Target, parafibromin: MAISDWCLLFLVNTTAFVLSLANSSRTPIIIIPAATTSLITMLNAKDLLQDLKFITSEDKKKQGIQRDNEVLLQRRKDQVQPGGATISVTVPYRVIDQPLKLAPQDWDRVVAVFVQGPAWQFKGWPWLLPDGSPVDIFAKIRAFHLKYDEARMDPNVQKWDVTVLELSHHKRHLDRPVFLRFWETLDRYMVKHKSHLRF

Starting binder, a nanobody (VHH): QVQLQESGGGLVQAGGSLRLSCKASGIRFIFQEQTWYRQAPGKERELVALIGRAGIIKTVDSVKGRFTISRDNVQNTVYLEMNNLKPEDTAVYYCNAERTNRLTDYWGQGTQVTVSS

Computed backbone of the complex, before any changes:
Amino acid sequence: MAISDWCLLFLVNTTAFVLSLANSSRTPIIIIPAATTSLITMLNAKDLLQDLKFITSEDKKKQGIQRDNEVLLQRRKDQVQPGGATISVTVPYRVIDQPLKLAPQDWDRVVAVFVQGPAWQFKGWPWLLPDGSPVDIFAKIRAFHLKYDEARMDPNVQKWDVTVLELSHHKRHLDRPVFLRFWETLDRYMVKHKSHLRF
Amino acid sequence: QVQLQESGGGLVQAGGSLRLSCKASGIRFIFQEQTWYRQAPGKERELVALIGRAGIIKTVDSVKGRFTISRDNVQNTVYLEMNNLKPEDTAVYYCNAERTNRLTDYWGQGTQVTVSS
């Protein structure tokens, strides 16, 4: 590696390191697809994952909502305290759709990815195998795919055996269990693999 | 019908070694995550070691360097090699297999490990 490549990496990491210090070092990161055809986008991620109800990105655009570079979720959950009492707590999660801008040290905070389907979504990621296969990525973090129940299953999604979350196209009262399943799956992973993060 | 069968437990003196085995039928371990848990009397069940779908291993700090998890995909068996055993390792050890995309897990019946001082 040329000396100039090391200098550029250091400068980029310095800037990203300062931005990472502005965020809690224990806040988990969820990656979503950047594609505008994704059912989850930076426009609706808060509605889906925080409020547990599906609103299309098109409807969010009609409301005048503009995209941010990141979304901070405030997840409410019940925690059992010592002695058996239950309290409601709020836990932050960071949602992004441009993971290649993460500083190298921030990748340890990545806990979930929403898979669009095409393998090129993972181009440039750490843990990508030389043949372009993302199987090591899915071994390190939990992978999810959001689709309508009537839609065909993407061949890569099927091959990779990721967690598929199916939405009814019409019955909005069925949304909450879908997103609760996302959180239950993620919590079980984080207990086993990411106990050093706040969740 | 999925079944997990633990074996290899028993009584051993402090400093000794045991090798636990967990053999599965009805599922293929290569597609699952396997975890060894233990539960001492009056305590909560705790994770000891796990081996993931891609062979990624995690071992808790209290047993790191003494316990080693491994998997034989041909025999469909996961192992826990326990060395330099201490009285505080005394517990029932349980094998767990989990398919995370289904929120489904399976448990063995447990095998007793007793470490005498």
């Amino acid at each position: 590696m040329a000396i100039s490549d090391w200098c550029l990496l250091f400068l980029v990491n310095t800037t990203a390191f300062v931005l990472s210090l502005a965020n809690s070092s224990r806040t988990p990161i969820i990656i979503i697809p950047a594609a505008t055809t994704s059912l989850i986008t930076m426009l609706n991620a808060k509605d889906l994952l925080q409020d547990l109800k599906f609103i299309t990105s098109e409807d969010k655009k009609k409301q005048g909502i503009q995209r941010d570079n990141e979304v901070l979720l405030q997840r409410r959950k019940d925690q059992v305290q010592p002695g058996g009492a239950t309290i409601s707590v709020t836990v932050p999660y960071r949602v992004i759709d441009q993971p290649l801008k993460l500083a190298p040290q921030d990748w340890d905070r990545v806990v979930a990815v929403f898979v669009q389907g095409p393998a090129w979504q993972f181009k440039g990621w750490p843990w990508l195998l030389p043949d372009g296969s993302p199987v090591d990525i899915f071994a390190k973090i939990r992978a999810f795919h959001l689709k309508y129940d009537e839609a065909r299953m993407d061949p890569n999604v099927q091959k990779w055996d990721v967690t598929v979350l199916e939405l009814s196209h019409h019955k909005r009262h069925l949304d909450r269990p879908v997103f609760l399943r996302f959180w239950e799956t993620l919590d079980r992973y984080m207990v086993k693999h990411k106990s050093h993060l706040r969740f | 019908q999925v079944q997990l069968q633990e074996s290899g437990g028993g009584l051993v003196q402090a400093g000794g070694s045991l090798r636990l085995s967990c053999k599965a039928s009805g599922i293929r371990f290569i597609f699952q995550e396997q975890t060894w848990y233990r539960q001492a009397p009056g305590k909560e069940r705790e994770l000891v070691a796990l081996i993931g779908r891609a062979g990624i291993i995690k071992t808790v700090d209290s047993v790191k360097g003494r316990f080693t998890i491994s998997r034989d995909n041909v025999q469909n068996t996961v192992y826990l090699e326990m060395n330099n055993l201490k009285p505080e390792d005394t517990a029932v050890y349980y094998c767990n297999a989990e398919r995370t995309n289904r929120l489904t897990d399976y448990w063995g019946q447990g095998t007793q490990v007793t470490v005498s001082s």

The site includes a helical face of the target bearing R181, T185, R188, K192 and H193, a loop around D161 that runs into a strand at T163, and a helical patch around A139. The starting binder meets the basic face with E33 in CDR1 and with E98 and D105 in CDR3, while its R99 and R102 pair with target D161. Numbering is sequential along each chain and follows no antibody scheme. All structures and binding outcomes here are computed predictions, not measurements.

## Trial 1: L103G

L103G is predicted to weaken binding to the target. In CDR3, L103 rests against target E184 and T185, and its backbone hydrogen-bonds to R188. The variant cannot be placed reliably, but lost packing and a more flexible loop may be costly in this setting. The starting sequence remains the working design.

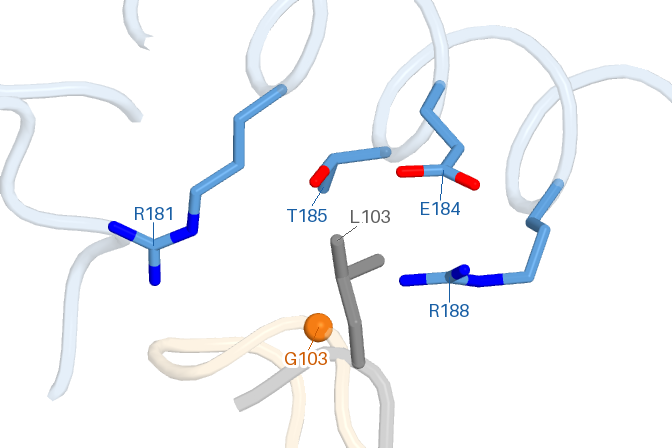
L103G near target R181, E184, T185 and R188, with the old side chain gray, the new residue orange and target residues blue. Here and below, any dashes link polar atoms that lie close in one sampled model; some don't hold up in repeat predictions, and the text doesn't count them.

## Trial 2: R53K, I56L, D105I

Put simply, R53K, I56L and D105I are expected to make this binder stick less tightly. In CDR2, R53 grazes target W160 and D161, and I56 lies against A139. Binder D105 forms a salt bridge with target R188, which isoleucine cannot replace. That loss is a plausible cause, though the variant's pose is uncertain and the mutations are not separated. All are dropped.

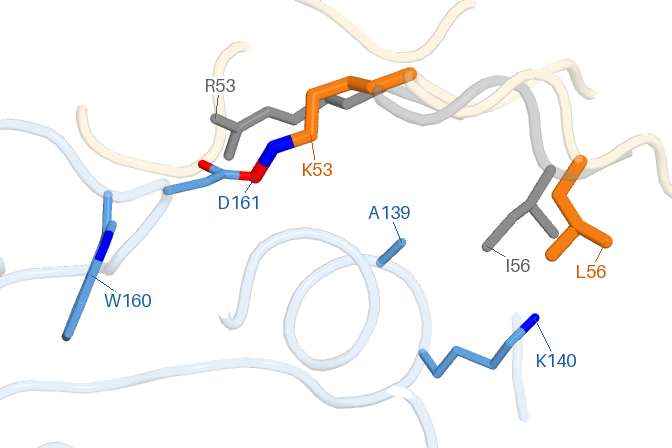
R53K and I56L beside target A139, K140, W160 and D161.

## Trial 3: E98W

E98W — predicted call: worse. Binder E98 pairs with target R188 and K192, whereas the tryptophan variant finds no dependable pose. A bulky neutral ring probably suits these basic partners less well than a carboxylate, and E98 stays.

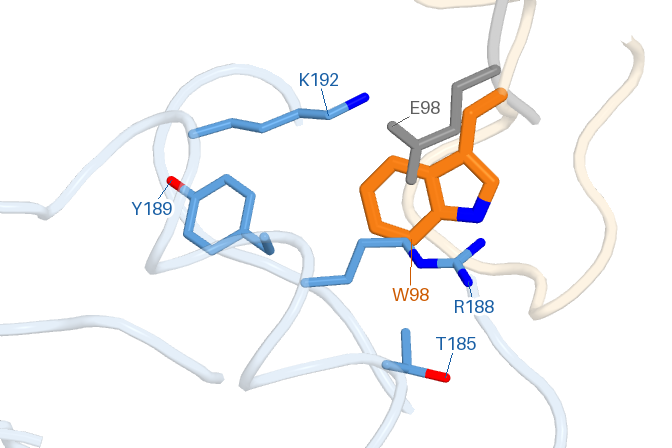
E98W among target T185, R188, Y189 and K192.

## Trial 4: A54R

A54R likely favors complex formation, according to the prediction. In CDR2, alanine hardly reaches target D136 and A139. Arginine lies along V135 and A139 and forms a salt bridge with D136, a gain that appears to outweigh a lost bridge between binder E98 and target R188. A54R enters the working design.

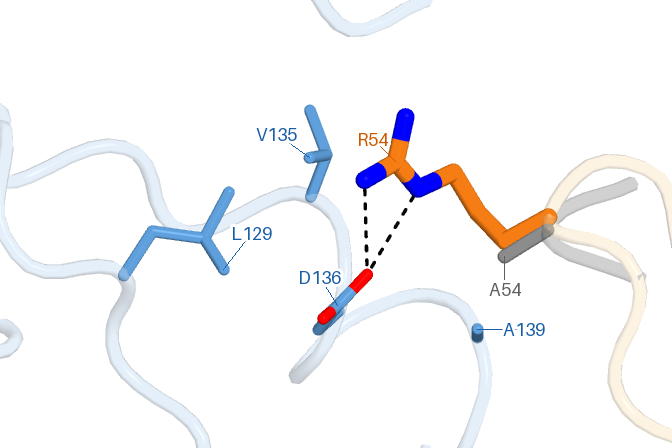
A54R with target L129, V135, D136 and A139.

## Trial 5: T100I

Provided T100I is present, the binder's hold is predicted to tighten greatly. In CDR3, T100 makes a backbone hydrogen bond to target R142, which isoleucine only brushes. Neighboring binder N101 gains a hydrogen bond to target T163. The loop may settle more favorably, but the contacts do not explain so large a gain. T100I is kept.

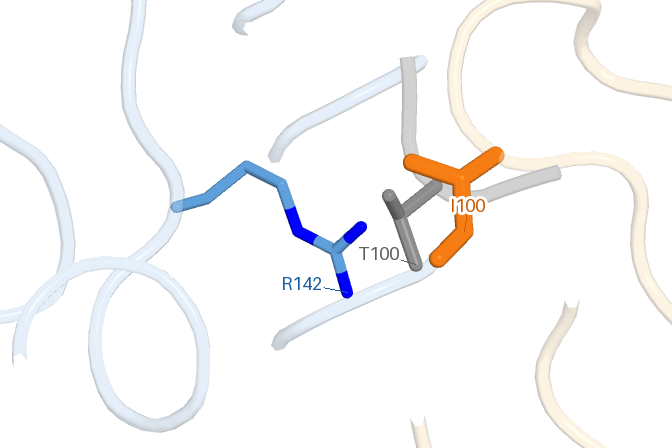
T100I beside target R142.

## Trial 6: R53M, K58Y, L103W

R53M, K58Y and L103W sharply weaken predicted binding, leaving no reliable pose. In the working design, R53 makes a salt bridge and a hydrogen bond with target D161, K58 in CDR2 bonds to the backbone of target K192, and L103 nestles against target R181, E184, T185 and R188. Lost charges or crowding by tryptophan could each contribute. The set is discarded.

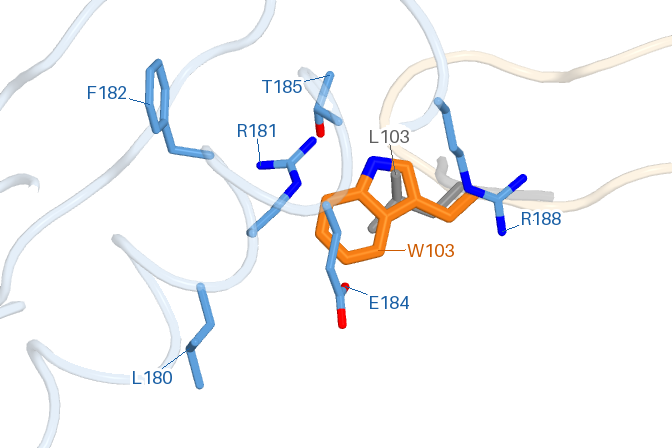
L103W, laid onto the earlier design's pose, near target R181, E184, T185 and R188.

## Trial 7: E33F, L103H

Put simply, E33F and L103H are expected to make this binder stick far less tightly. Phenylalanine cannot reproduce E33's salt bridge with target K192 or its hydrogen bond to H193, and histidine puts a polar ring where leucine meets the target helix. Either could be responsible, and the variant's placement is uncertain. Neither is kept.

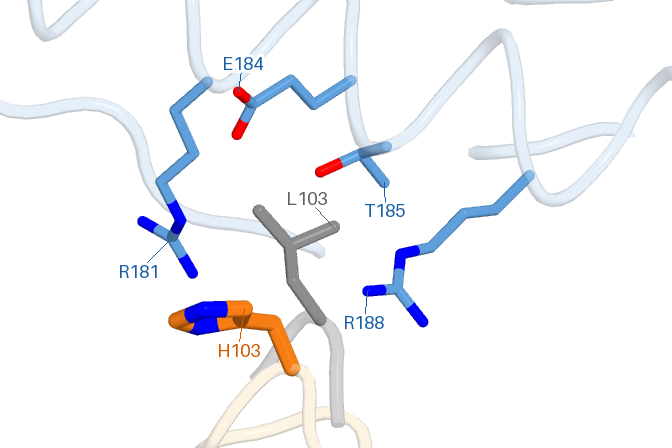
L103H, laid onto the earlier design's pose, with target R181, E184, T185 and R188.

## Trial 8: N101K, L103G, T104V

N101K, L103G and T104V — computed call: better. In CDR3, N101 hydrogen-bonds to target T163 and the D161 backbone. Lysine instead reaches the backbone of target V157, Q158, W160 and V162, and both packs against and pairs main chains with V164. Backbone carbonyls are natural partners for its ammonium group.

G103 gives up leucine's packing but makes backbone hydrogen bonds to target T185 and R188, while position 104 stays peripheral. Elsewhere, binder E98 gains bridges to target R142 and R188, and R53 settles against target D161. Binder R54 loses its bridge to target D136 and, like I56, its packing against A139. Since L103G alone is unfavorable in the starting design, its effect seems to depend on context. All three mutations are carried forward, with the credit undivided.

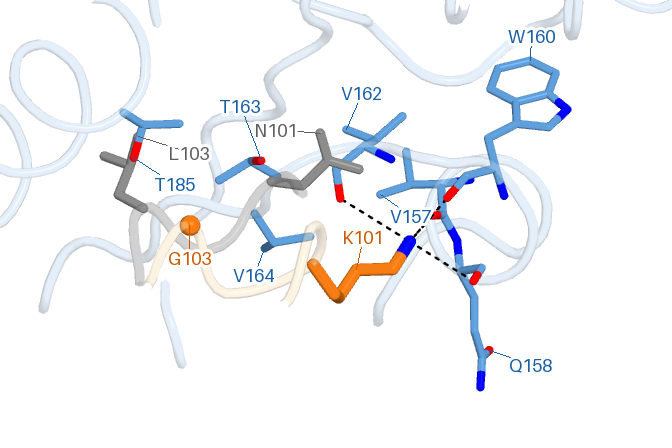
N101K and L103G, with the old binder laid onto the new pose, near target V157, Q158, W160, V162, V164 and T185.

## Trial 9: R54L, E98L, K101E

R54L, E98L and K101E likely disfavor complex formation, by a large predicted margin. R54 touches target V135, E98 bridges target R142 and R188, and K101 bonds to the target backbone around W160. No trustworthy pose emerges, but L98 cannot form salt bridges, and a glutamate side chain at 101 cannot donate hydrogen bonds to carbonyls. The working design is unchanged.

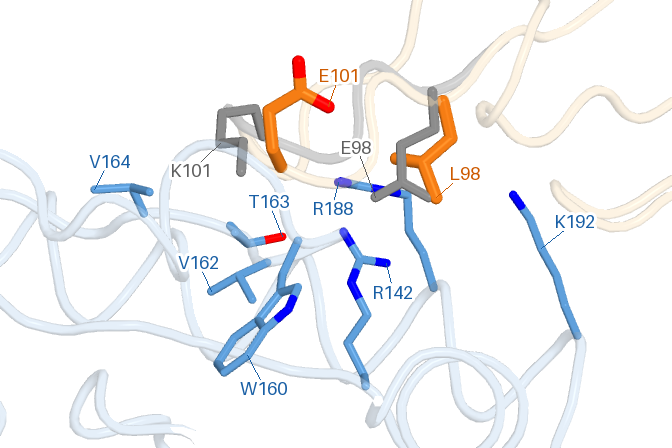
K101E and E98L, laid onto the earlier design's pose, with target R142, W160, V162, V164 and R188.

## Trial 10: K101R, D105S

With K101R and D105S present, the binder's hold is expected to loosen. Arginine keeps most of lysine's contacts, losing the bond to target V162 and adding packing against Q158. S105 still touches target R188 but forfeits the salt bridge. That lost charge pair may matter, although neither mutation is isolated. Both are set aside.

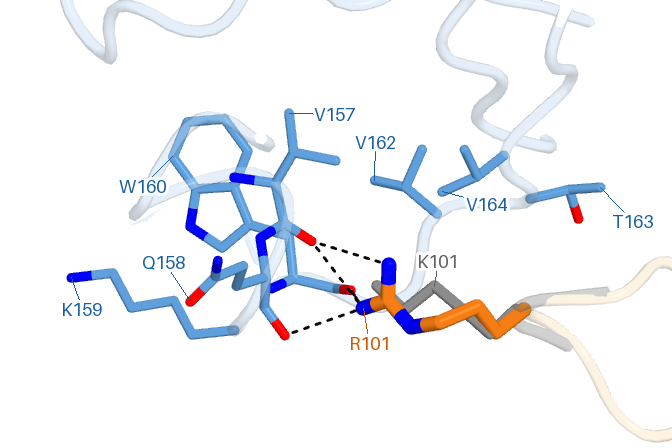
K101R among target V157, Q158, W160, V162 and V164.

## Trial 11: L50Y, I100Y

L50Y and I100Y greatly weaken computed binding. L50 in CDR2 sits against target K192 and H193, and the I100 backbone now bonds to target T163. The variant has no well-defined pose, perhaps because one or both sites lack room for tyrosine. L50 and I100 remain.

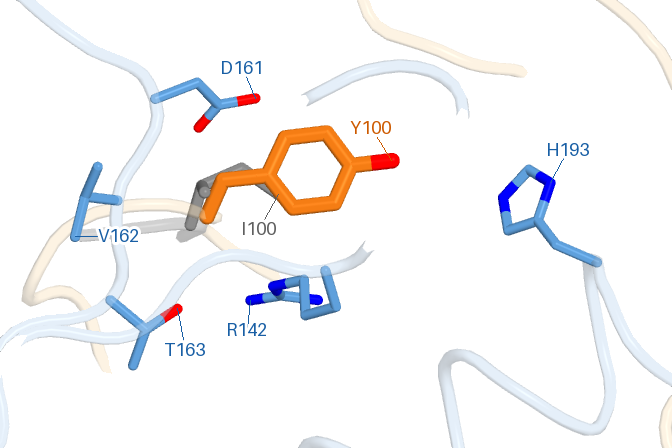
I100Y near target R142, D161, V162, T163 and H193.

## Trial 12: R54Q, G103M, D105E

Put simply, R54Q, G103M and D105E are predicted to make this binder stick much less tightly. Q54 still meets target V135, and E105 retains the bridge to target R188. M103 packs against target R181, T185 and R188 but lacks glycine's backbone hydrogen bonds. Binder E98 loses its bridge to R188, while R102 gains one to target E166. The added contacts apparently fail to repay those lost, and the set is dropped.

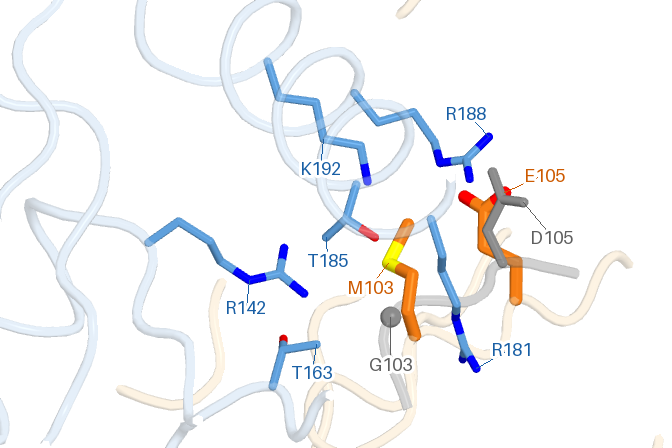
G103M and D105E with target R142, R181, T185 and R188.

## Trial 13: E98Q, G103Y

E98Q and G103Y — predicted call: far worse. Glutamine removes the charge that pairs with target R142 and R188, and tyrosine adds bulk where the binder backbone approaches target T185 and R188. Both are plausible causes, with no reliable pose to distinguish them. Neither is adopted.

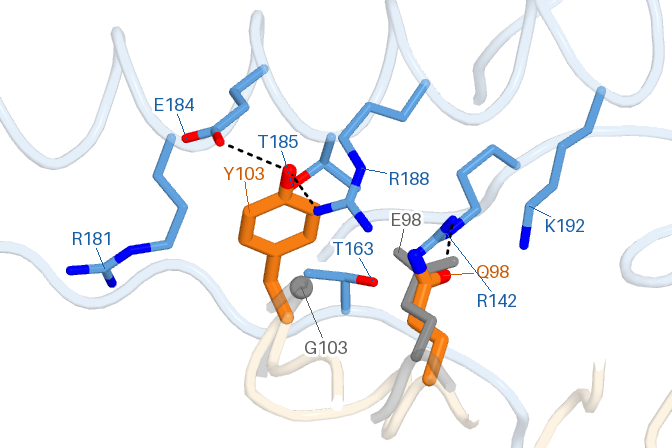
G103Y and E98Q near target R142, R181, T185, R188 and K192.

## Trial 14: L50P, N96S

L50P and N96S likely disfavor formation of the modelled complex. Proline keeps leucine's contact with target H193 but not K192, and serine in CDR3 loses N96's glancing contact with K192. Among wider shifts, binder R54 regains its bridge to target D136, while G103 loses its bond to target T185. Reduced packing around K192 may contribute, and the pair is discarded.

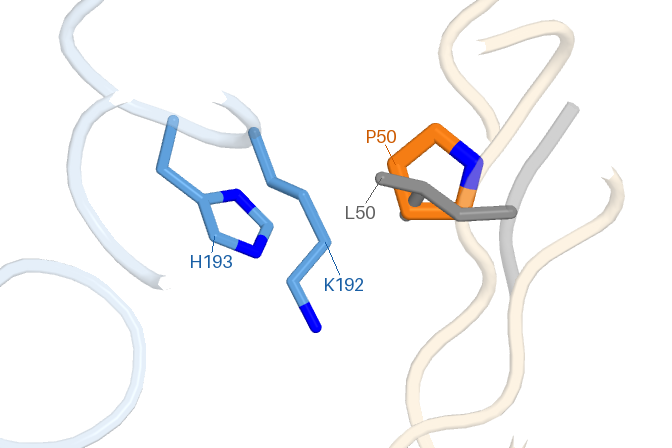
L50P beside target K192 and H193.

## Trial 15: F31N, R99D

Provided F31N and R99D are present, the binder's hold is predicted to tighten. In CDR1, F31 has no persistent target contact, and N31 only skims target D161. Position 99 in CDR3 makes no lasting contact before or after. The benefit may be indirect, since binder R54 recovers its bridge to target D136 and I100 gains packing against target V162. Both mutations join the working design.

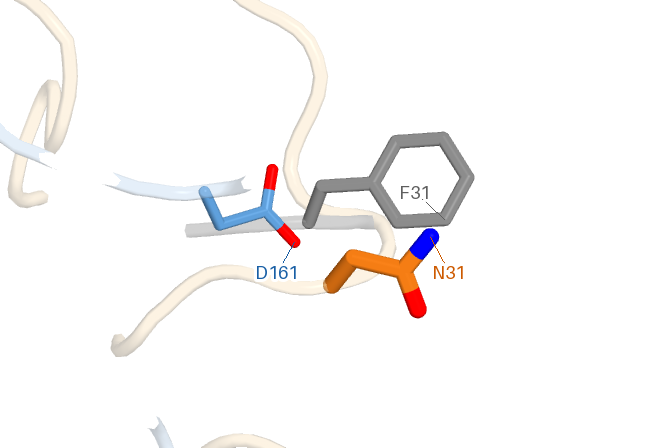
F31N beside target D161.

## Trial 16: E98N

E98N markedly weakens predicted binding. Glutamate's salt bridges with target R142 and R188 give way to a faint contact with R142, and a new hydrogen bond from binder T35 to target K192 does not compensate. This single mutation suggests that the position needs negative charge, reach or both. E98 is retained.

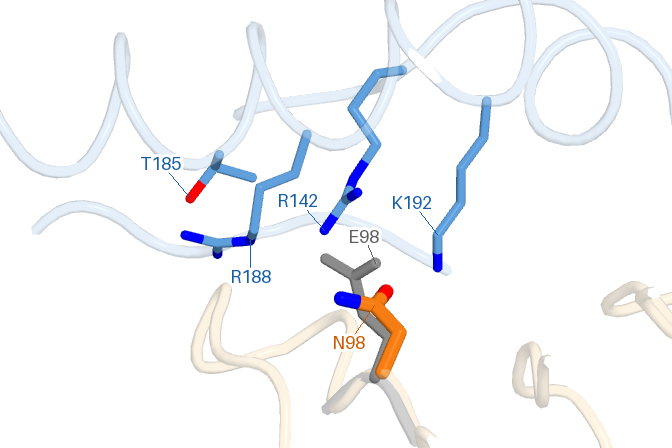
E98N with target R142, T185, R188 and K192.

## Final design and target preferences

The best design carries F31N, A54R, R99D, T100I, N101K, L103G and T104V. It is predicted to bind far better than the start, with a confidently modelled interface.

Final sequence: QVQLQESGGGLVQAGGSLRLSCKASGIRFINQEQTWYRQAPGKERELVALIGRRGIIKTVDSVKGRFTISRDNVQNTVYLEMNNLKPEDTAVYYCNAEDIKRGVDYWGQGTQVTVSS

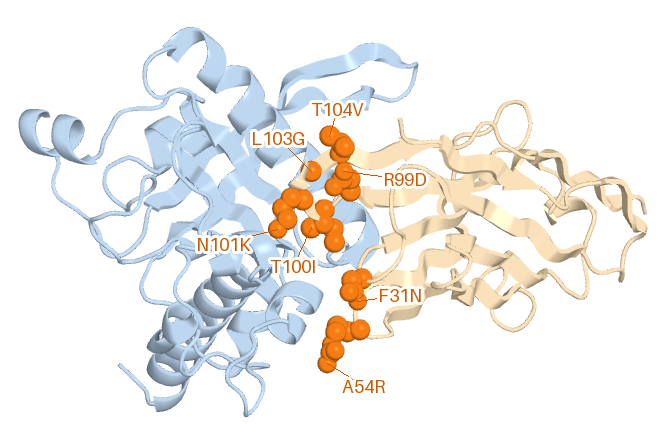
The final complex, with the target pale blue, the binder pale orange and side chains that differ from the start as orange spheres.

The predictions favor acidic binder residues opposite the target's basic ones: E98 against R142 and R188, D105 against R188, and E33 against K192 and H193. The evidence is firmest for E98. Binder L47, L50 and K58 add packing and hydrogen bonds around target K192 and H193.

Elsewhere they favor long, basic binder side chains, with R54 reaching target D136, R53 bonding to the backbone of target F138 and D161, and K101 to that of target V157, Q158 and W160. Isoleucine is preferred to threonine at binder position 100. Alongside K101 and V104, glycine at 103 suits a close backbone approach to target T185 and R188.

The predictions argue against neutralizing E98. They also disfavor variants that remove the charge at binder 33 or 105, reverse it at 101, place proline at 50, or put bulky residues at 50, 100 or 103, although these lessons rest on combined mutations.